Student: The target is the phage tail assembly protein from Acinetobacter, or possibly one domain of it, with this sequence: MTQKLPEYISEVAEGYKITLAKPLDIDGAKVSEIVMREPTVQDLLAAEMQAKGMGSAMQEVTMFANLCNISPEQVKTMTVRNYGRVQETFKLFTD
The baseline is a 63-residue minibinder with this sequence: QIRRRRFKNRRERREELERIKRRLAESGGARSDFLYNVAKLIEKQGAIDDEVINALVRMYEQQ

Predicted starting complex, target first:
Amino acid sequence: MTQKLPEYISEVAEGYKITLAKPLDIDGAKVSEIVMREPTVQDLLAAEMQAKGMGSAMQEVTMFANLCNISPEQVKTMTVRNYGRVQETFKLFTD
Amino acid sequence: QIRRRRFKNRRERREELERIKRRLAESGGARSDFLYNVAKLIEKQGAIDDEVINALVRMYEQQ
Repeated sequence: MTQKLPEYISEVAEGYKITLAKPLDIDGAKVSEIVMREPTVQDLLAAEMQAKGMGSAMQEVTMFANLCNISPEQVKTMTVRNYGRVQETFKLFTD
Repeated sequence: QIRRRRFKNRRERREELERIKRRLAESGGARSDFLYNVAKLIEKQGAIDDEVINALVRMYEQQ
């Protein structure tokens, strides 16, 4: 059964493409689309190790940063609206 | 220190995963949502081994 995706999320070979509500500044470039790749066991272990002792919020930020191939600092600059789109995208892999 | 528990079998590992999921569901809130989804991902991918469950336990304990 095919589930309907939000208009700002589309399926791609490596995972999901997310259209951002506001462009994100990545190394001086304005980016309006990012891709979240499918999480692996290694991604879970890496995020736990990298954010060890920093609390659950940083574990989440670190996980999303790794999956989207951006930095935790870049994730932290997202608008709440953009971050919510990232959170919704992550949930799609858990269905 | 990395917490390292060796589970007797897959059933014991699944029981621990279900216990954590139940506690996360009872907690509510944004932080619990992320870890609950991580637990669901582990379950869906069938990655129920000692290293993965121990990582989830450590993440849960840091809340």
Where does the binder sit on the target, and how far can we trust the picture?

Tutor: The target's site is mostly helical. At its center is a greasy patch that includes L44, M63, F64 and F90. Around it lie charged and polar residues: E38, E48, K52, Q59, E60, K91 and T94. The binder covers this with its helices 2 and 3. From helix 2, F34, V38 and L41 pack on the greasy patch, while K44 and Q45 hydrogen-bond to the target's backbone at the edge. From helix 3, M59 packs on L44, E48 and Q59, and R58 forms a salt bridge with E48. All of this is computed, structures and outcomes alike: a model judges how good each interface looks, and nothing here has been measured in a lab.

Student: Take the variant I2F plus M59A. I2 is in a loop near the start of the binder, and M59 is in helix 3. What happens?

Tutor: Predicted affinity decreases sharply, so the baseline stays. I2 makes only a glancing contact with the target's K52, whereas M59 packs on L44, E48 and Q59. With both substitutions in place, the model no longer settles on a pose it trusts, so there are no new contacts to read. A likely factor is that alanine is too short to replace methionine's long, greasy side chain, but the pair was tested together and the blame can't be assigned.

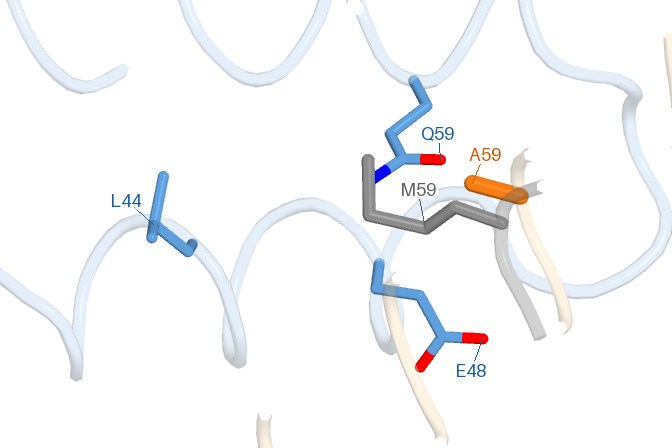
Close-up of M59A, with the old side chain in gray, the new one in orange and the target's L44, E48 and Q59 in blue. These views use one predicted model apiece and draw its polar contacts as dashes; the text counts only contacts that most of the models share.

Student: Next is N37G plus A47I plus E51Q plus R58F. N37 is in helix 2, A47 in the loop after it, and E51 and R58 in helix 3.

Tutor: This variant is predicted to impair binding, and the baseline is kept. G37 only brushes the target's F90 and T94, where N37 packed on both and on K91. I47 touches V41 as lightly as A47 did, and Q51 still packs on L45, as E51 does. F58 stays against E48 but can't form R58's salt bridge with it. Losing that charge pair may be part of the cost, though four substitutions changed at once. Q62's hydrogen bond to the target's Q59 also disappears.

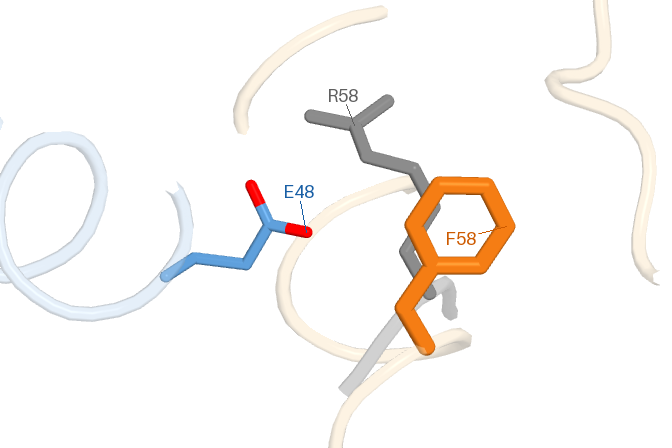
Close-up of R58F beside the target's E48.

Student: And F34W plus Q45N plus E51Q plus R58V? The first two are in helix 2, the others in helix 3.

Tutor: Predicted affinity falls a long way, and the baseline doesn't move. F34 packs among the target's Q59, E60, M63, F64 and F90, Q45 hydrogen-bonds to the backbone of P39, E51 packs on L45, and R58 pairs with E48. The variant has no pose reliable enough to show what replaces these contacts. Tryptophan is bulkier than phenylalanine and may not fit the same space, but the other three substitutions could matter as much.

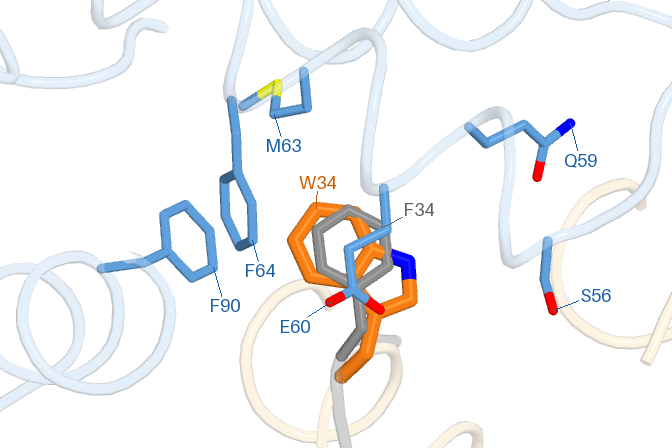
Close-up of F34W, with the target's S56, Q59, E60, M63, F64 and F90.

Student: Now E15A plus Q45K. E15 is in helix 1, and Q45 is near the end of helix 2.

Tutor: This one is predicted to improve binding, so both substitutions carry forward into the new baseline. Position 15 has no steady contact with the target before or after. At position 45, lysine keeps the hydrogen bond to the backbone of P39 and adds a salt bridge with the target's E38. Placing a positive charge beside that acid is the likeliest reason for the gain, although E15A was never tested separately.

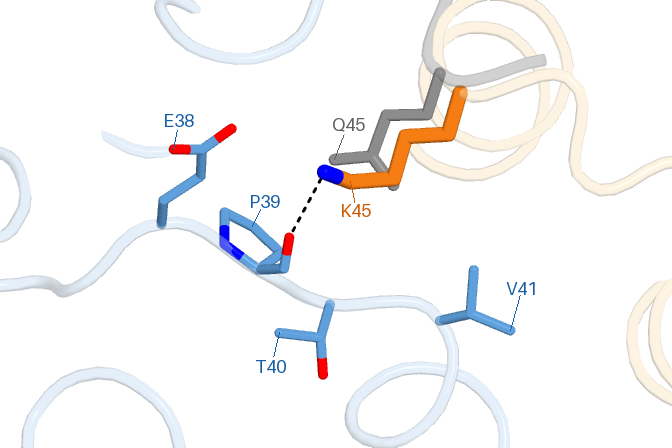
Close-up of Q45K, with the target's E38, P39, T40 and V41.

Student: What about Q62A alone, near the end of helix 3?

Tutor: Predicted affinity is essentially unchanged, and the baseline remains as it was. Q62 hydrogen-bonds to the target's Q59. A62 can't, and only grazes G55, S56 and Q59. That hydrogen bond seems to contribute little, perhaps because both partners are uncharged.

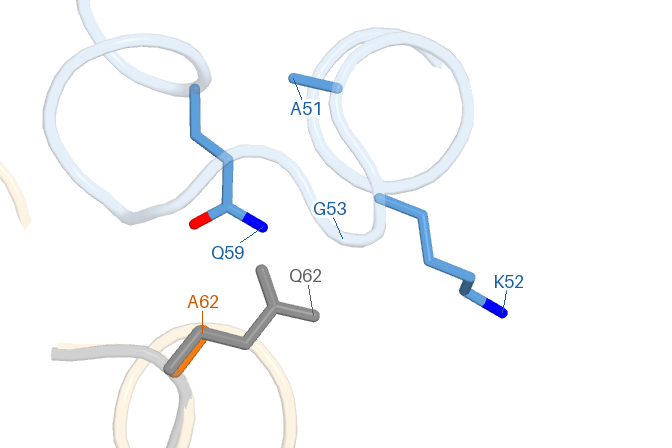
Close-up of Q62A, with the target's A51, K52, G53 and Q59.

Student: K40L is another single substitution, this time in helix 2.

Tutor: Again there is no real difference in predicted binding, and K40 stays in the baseline. Lysine and leucine both pack on the target's T94. Some neighbors gain contacts: N37 with K91, L41 with T94, and K45 with V41. Those additions don't show up as a better prediction, and the contacts don't explain why.

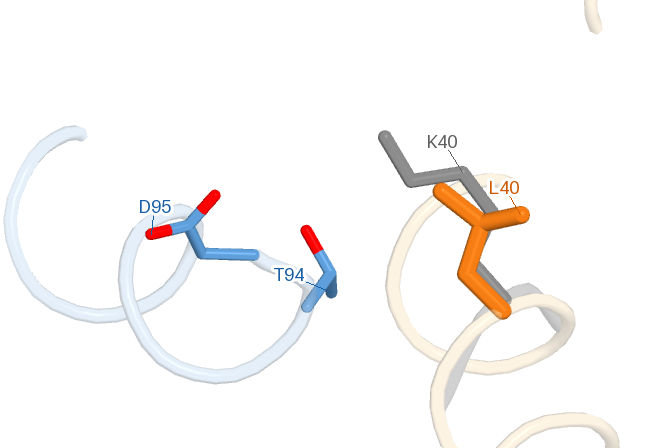
Close-up of K40L, with the target's T94 and D95.

Student: Then R4Y plus V57I plus Q62A plus Q63L. R4 and Q63 are in loops near the two ends, while V57 and Q62 are in helix 3.

Tutor: Predicted affinity increases, and all four substitutions join the baseline. The contacts don't show why. Positions 4 and 57 have no steady contact with the target before or after. A62 gives up the hydrogen bond to Q59 and just touches S56, and L63 touches S56 as faintly as Q63 did. Elsewhere, N37 gains packing on K91 and F34 loses its contact with Q59. Q62A made no difference by itself, so the benefit probably involves the other substitutions, but nothing isolates which.

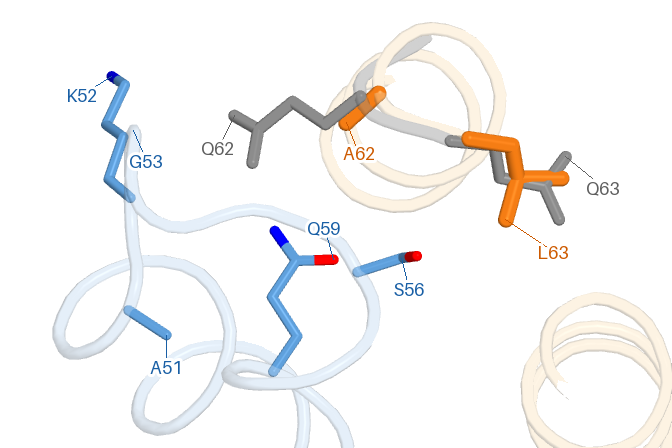
Close-up of Q62A and Q63L, with the target's A51, K52, G53, S56 and Q59.

Student: With A62 now in the baseline, how does R58M plus A62R do? Both are in helix 3.

Tutor: It is predicted to impair binding severely, so neither substitution is kept. In the baseline, R58 packs on E48 and forms a salt bridge with it, despite having the like-charged K52 close by, and A62 barely meets S56. The variant gives no dependable pose. Methionine can still pack but carries no charge to pair with E48, which may explain part of the drop. A62R could also contribute.

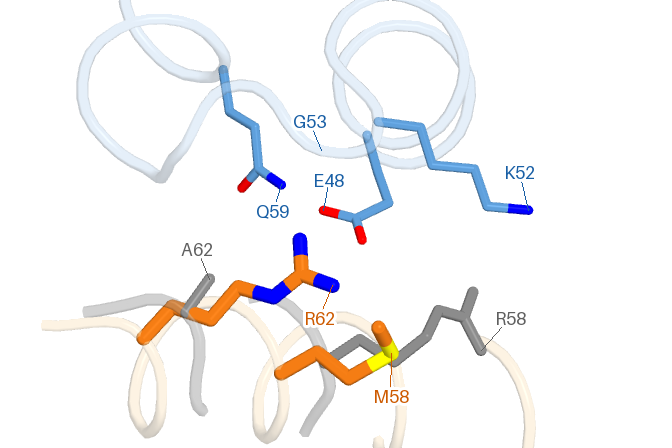
Close-up of R58M and A62R, with the target's E48, K52, G53 and Q59.

Student: Consider R31E plus K44E plus R58K plus A62V. R31 and K44 are in helix 2, the other two in helix 3.

Tutor: Predicted affinity drops steeply, and the baseline stands. R31 only skims S56, but K44's side chain hydrogen-bonds to the backbone of F93 and D95, and R58 pairs with E48. The model finds no convincing pose for the variant. K44E is a plausible culprit, since it puts a negative charge near the acidic D95. R58K keeps its positive charge, yet with four substitutions together its own effect stays hidden.

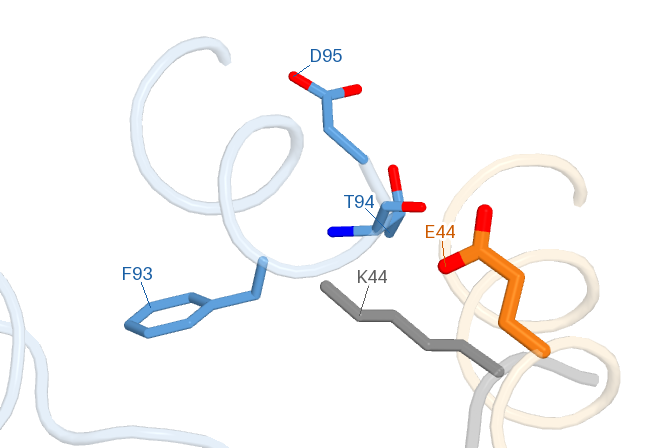
Close-up of K44E, laid onto the earlier design's pose, with the target's F93, T94 and D95.

Student: How about I42V plus E51W, one in helix 2 and one in helix 3?

Tutor: This variant is much worse in predicted affinity, and the baseline is retained. I42 packs on the target's L44, which the shorter V42 hardly reaches. W51 still packs on L45, as E51 does. Other contacts shift: R31 now packs on S56 and A57, and N37 hydrogen-bonds to T94 but leaves K91. K40 loses a hydrogen bond to T94, and L41 no longer packs on F90. The loss of greasy contact around L44 and F90 may matter, but the size of the drop isn't fully explained.

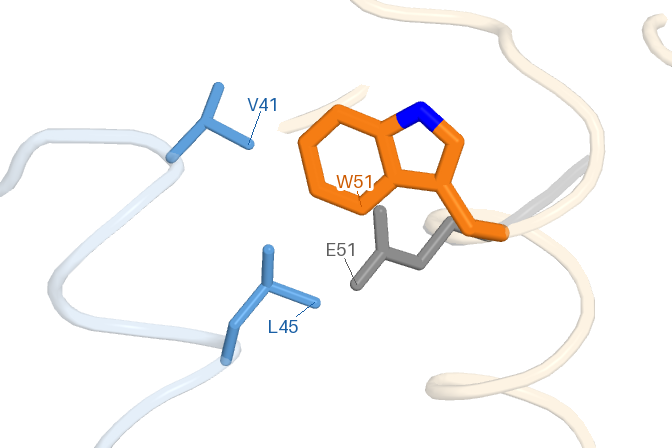
Close-up of E51W, with the target's V41 and L45.

Student: Next, R31Y plus L41V plus E51V plus A62P. The first two are in helix 2, the others in helix 3.

Tutor: Binding is predicted to suffer badly, and none of the four is adopted. L41 packs on the target's P39 and F90, E51 packs on L45, and R31 and A62 each make slight contact with S56. No trustworthy pose emerges for the variant. Valine is shorter than leucine and may fill the space by P39 and F90 less well, though any of the other substitutions might be responsible.

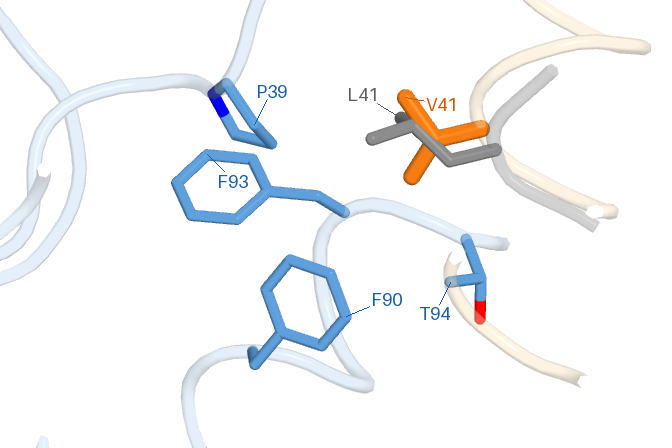
Close-up of L41V, with the target's P39, F90, F93 and T94.

Student: And F34L plus V38L plus K44A plus A55G? The first three are in helix 2, and A55 is in helix 3.

Tutor: Predicted affinity decreases greatly, leaving the baseline in place. F34 packs on E60, M63, F64 and F90, V38 packs on F90, K44 hydrogen-bonds to the backbone of F93 and D95, and A55 packs on E48. The variant's pose is too uncertain to compare. One clear loss is that alanine's side chain can't hydrogen-bond as K44's does, but this group doesn't show how much each substitution costs.

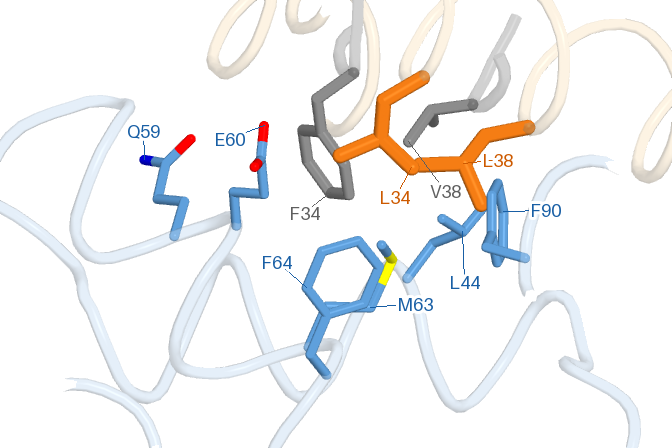
Close-up of F34L and V38L, with the target's L44, Q59, E60, M63, F64 and F90.

Student: What of Q1S plus R31Q plus V38N plus I48L? Q1 and I48 are in loops, R31 and V38 in helix 2.

Tutor: It is predicted to impair binding, so the baseline holds. Positions 1 and 48 have no steady contact with the target either way. Q31 packs on S56, where R31 only touched it. N38 still packs on F90 and also reaches L44. V52 gains packing on V41, while N37 loses K91, K40 loses its hydrogen bond to T94, and L41 loses F90. More contact at position 38 isn't a better prediction here, perhaps because asparagine is polar and its neighbors are greasy.

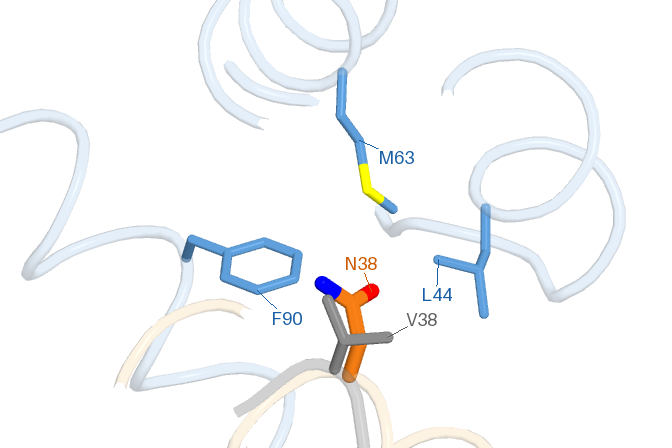
Close-up of V38N, with the target's L44, M63 and F90.

Student: Then F34Y plus N37Q plus K45R plus M59E, three in helix 2 and one in helix 3.

Tutor: The prediction is far poorer, and the baseline is unchanged. F34 packs on E60, M63, F64 and F90, and N37 on F90, K91 and T94. K45 holds E38 and the backbone of P39, and M59 packs on E48 and Q59. The variant has no pose firm enough to interpret. M59E probably hurts, because it sets a negative charge against the target's acidic E48. K45R keeps the positive charge, and its own effect can't be separated out.

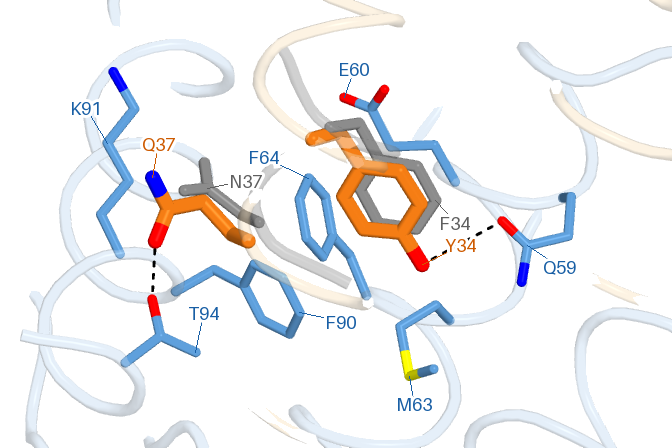
Close-up of F34Y and N37Q, with the target's Q59, E60, M63, F64, F90, K91 and T94.

Student: Suppose F34L is made alone.

Tutor: Even alone, it is predicted to impair binding drastically, and F34 stays. Phenylalanine packs on E60, M63, F64 and F90, and with leucine the model loses confidence in any pose. Leucine is also greasy, so greasiness alone doesn't seem to be enough. The aromatic ring probably matters beside F64 and F90.

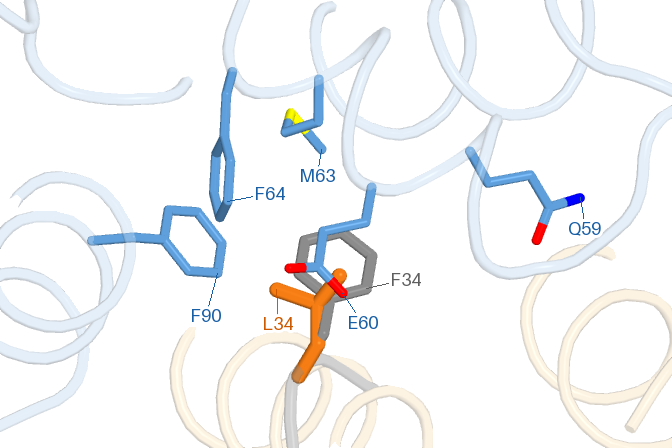
Close-up of F34L, laid onto the earlier design's pose, with the target's Q59, E60, M63, F64 and F90.

Student: And N37A alone, one helical turn further along?

Tutor: Predicted affinity increases, so A37 enters the baseline. Alanine keeps the packing on F90 but gives up K91 and T94. Nearby, L41 gains packing on L44, I42 loses it, and K40 loses its hydrogen bond to T94. Fewer contacts go with a better prediction, perhaps because a small nonpolar side chain suits F90 better than polar asparagine.

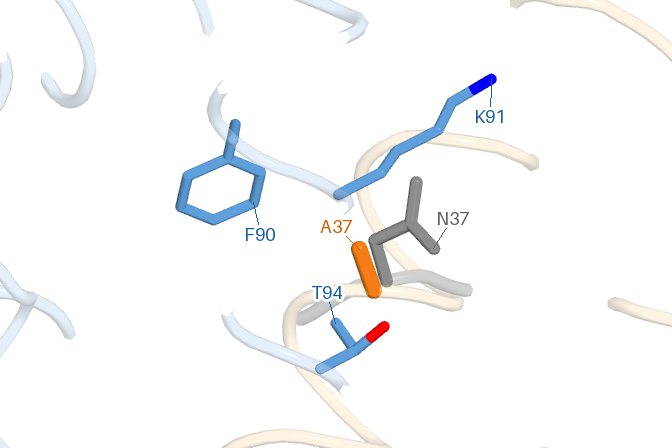
Close-up of N37A, with the target's F90, K91 and T94.

Student: From that baseline, what does F34L plus K45Y plus A55L plus A62P do? F34 and K45 are in helix 2, A55 and A62 in helix 3.

Tutor: Predicted affinity collapses, and the baseline is kept. F34 packs on its greasy neighbors, K45 pairs with E38, hydrogen-bonds to the backbone of P39 and packs on T40 and V41, A55 packs on E48, and A62 lightly touches S56 and Q59. The variant has no credible pose. F34L is enough to cause a large drop without help, so the other three can't be judged here.

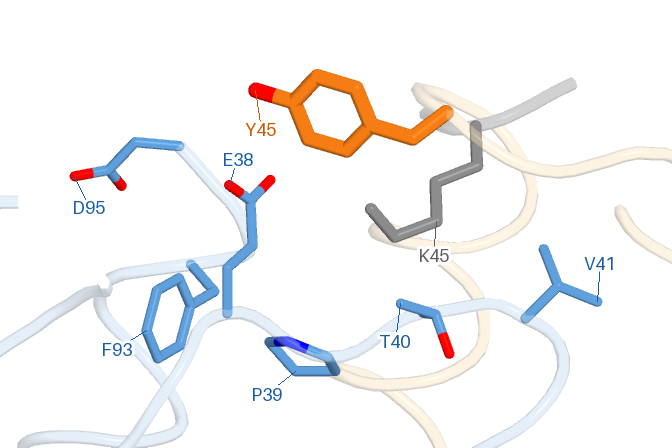
Close-up of K45Y, laid onto the earlier design's pose, with the target's E38, P39, T40, V41, F93 and D95.

Student: Which design is the overall best, then?

Tutor: It is the baseline that came out of N37A, which also carries E15A, Q45K, R4Y, V57I, Q62A and Q63L. Its predicted affinity is far above the starting design's, and the model is confident in its interface. The full sequence is: QIRYRRFKNRRERRAELERIKRRLAESGGARSDFLYAVAKLIEKKGAIDDEVINALIRMYEAL

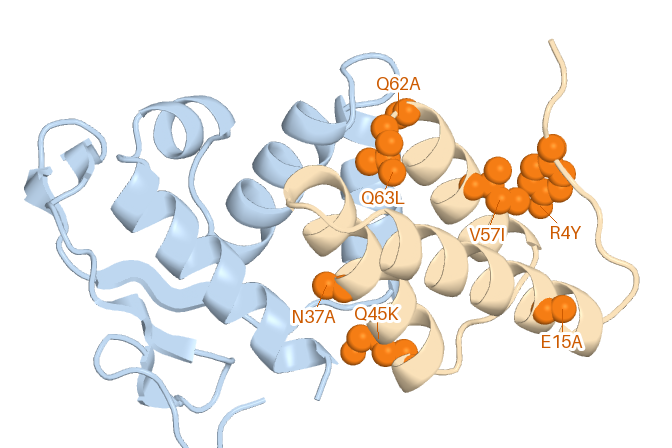
The whole final complex, with the target in pale blue, the binder in pale orange and the side chains that differ from the start as orange spheres.

Student: So what does this target want from a binder?

Tutor: The predictions favor a greasy strip on helix 2 facing the target's L44, M63, F64 and F90. Its anchor is F34. Leucine fails there even alone, and tryptophan and tyrosine appear only in losing groups. V38 and L41 continue the strip, and every variant that changes either is predicted to be worse, always alongside other substitutions. At position 37, small and nonpolar alanine is favored over asparagine.

Around that strip, the predictions favor positive charge opposite the target's acids and exposed backbone. K45 suits E38 and P39, K44 suits the backbone at F93, and R58 suits E48. Replacing K44 or R58 appears only in losing groups, so their individual worth is likely but unproven. The same holds for M59, where both a shorter side chain and an acidic one sit in groups that do much worse.

Some positions are more forgiving. K40L and Q62A each change little alone, so a contact on the list isn't always one that matters. What the predictions advise against is trimming or reshaping F34, placing acids near E48 or D95, and judging a design by its number of contacts: N37A makes fewer at its own position and is still predicted to bind better.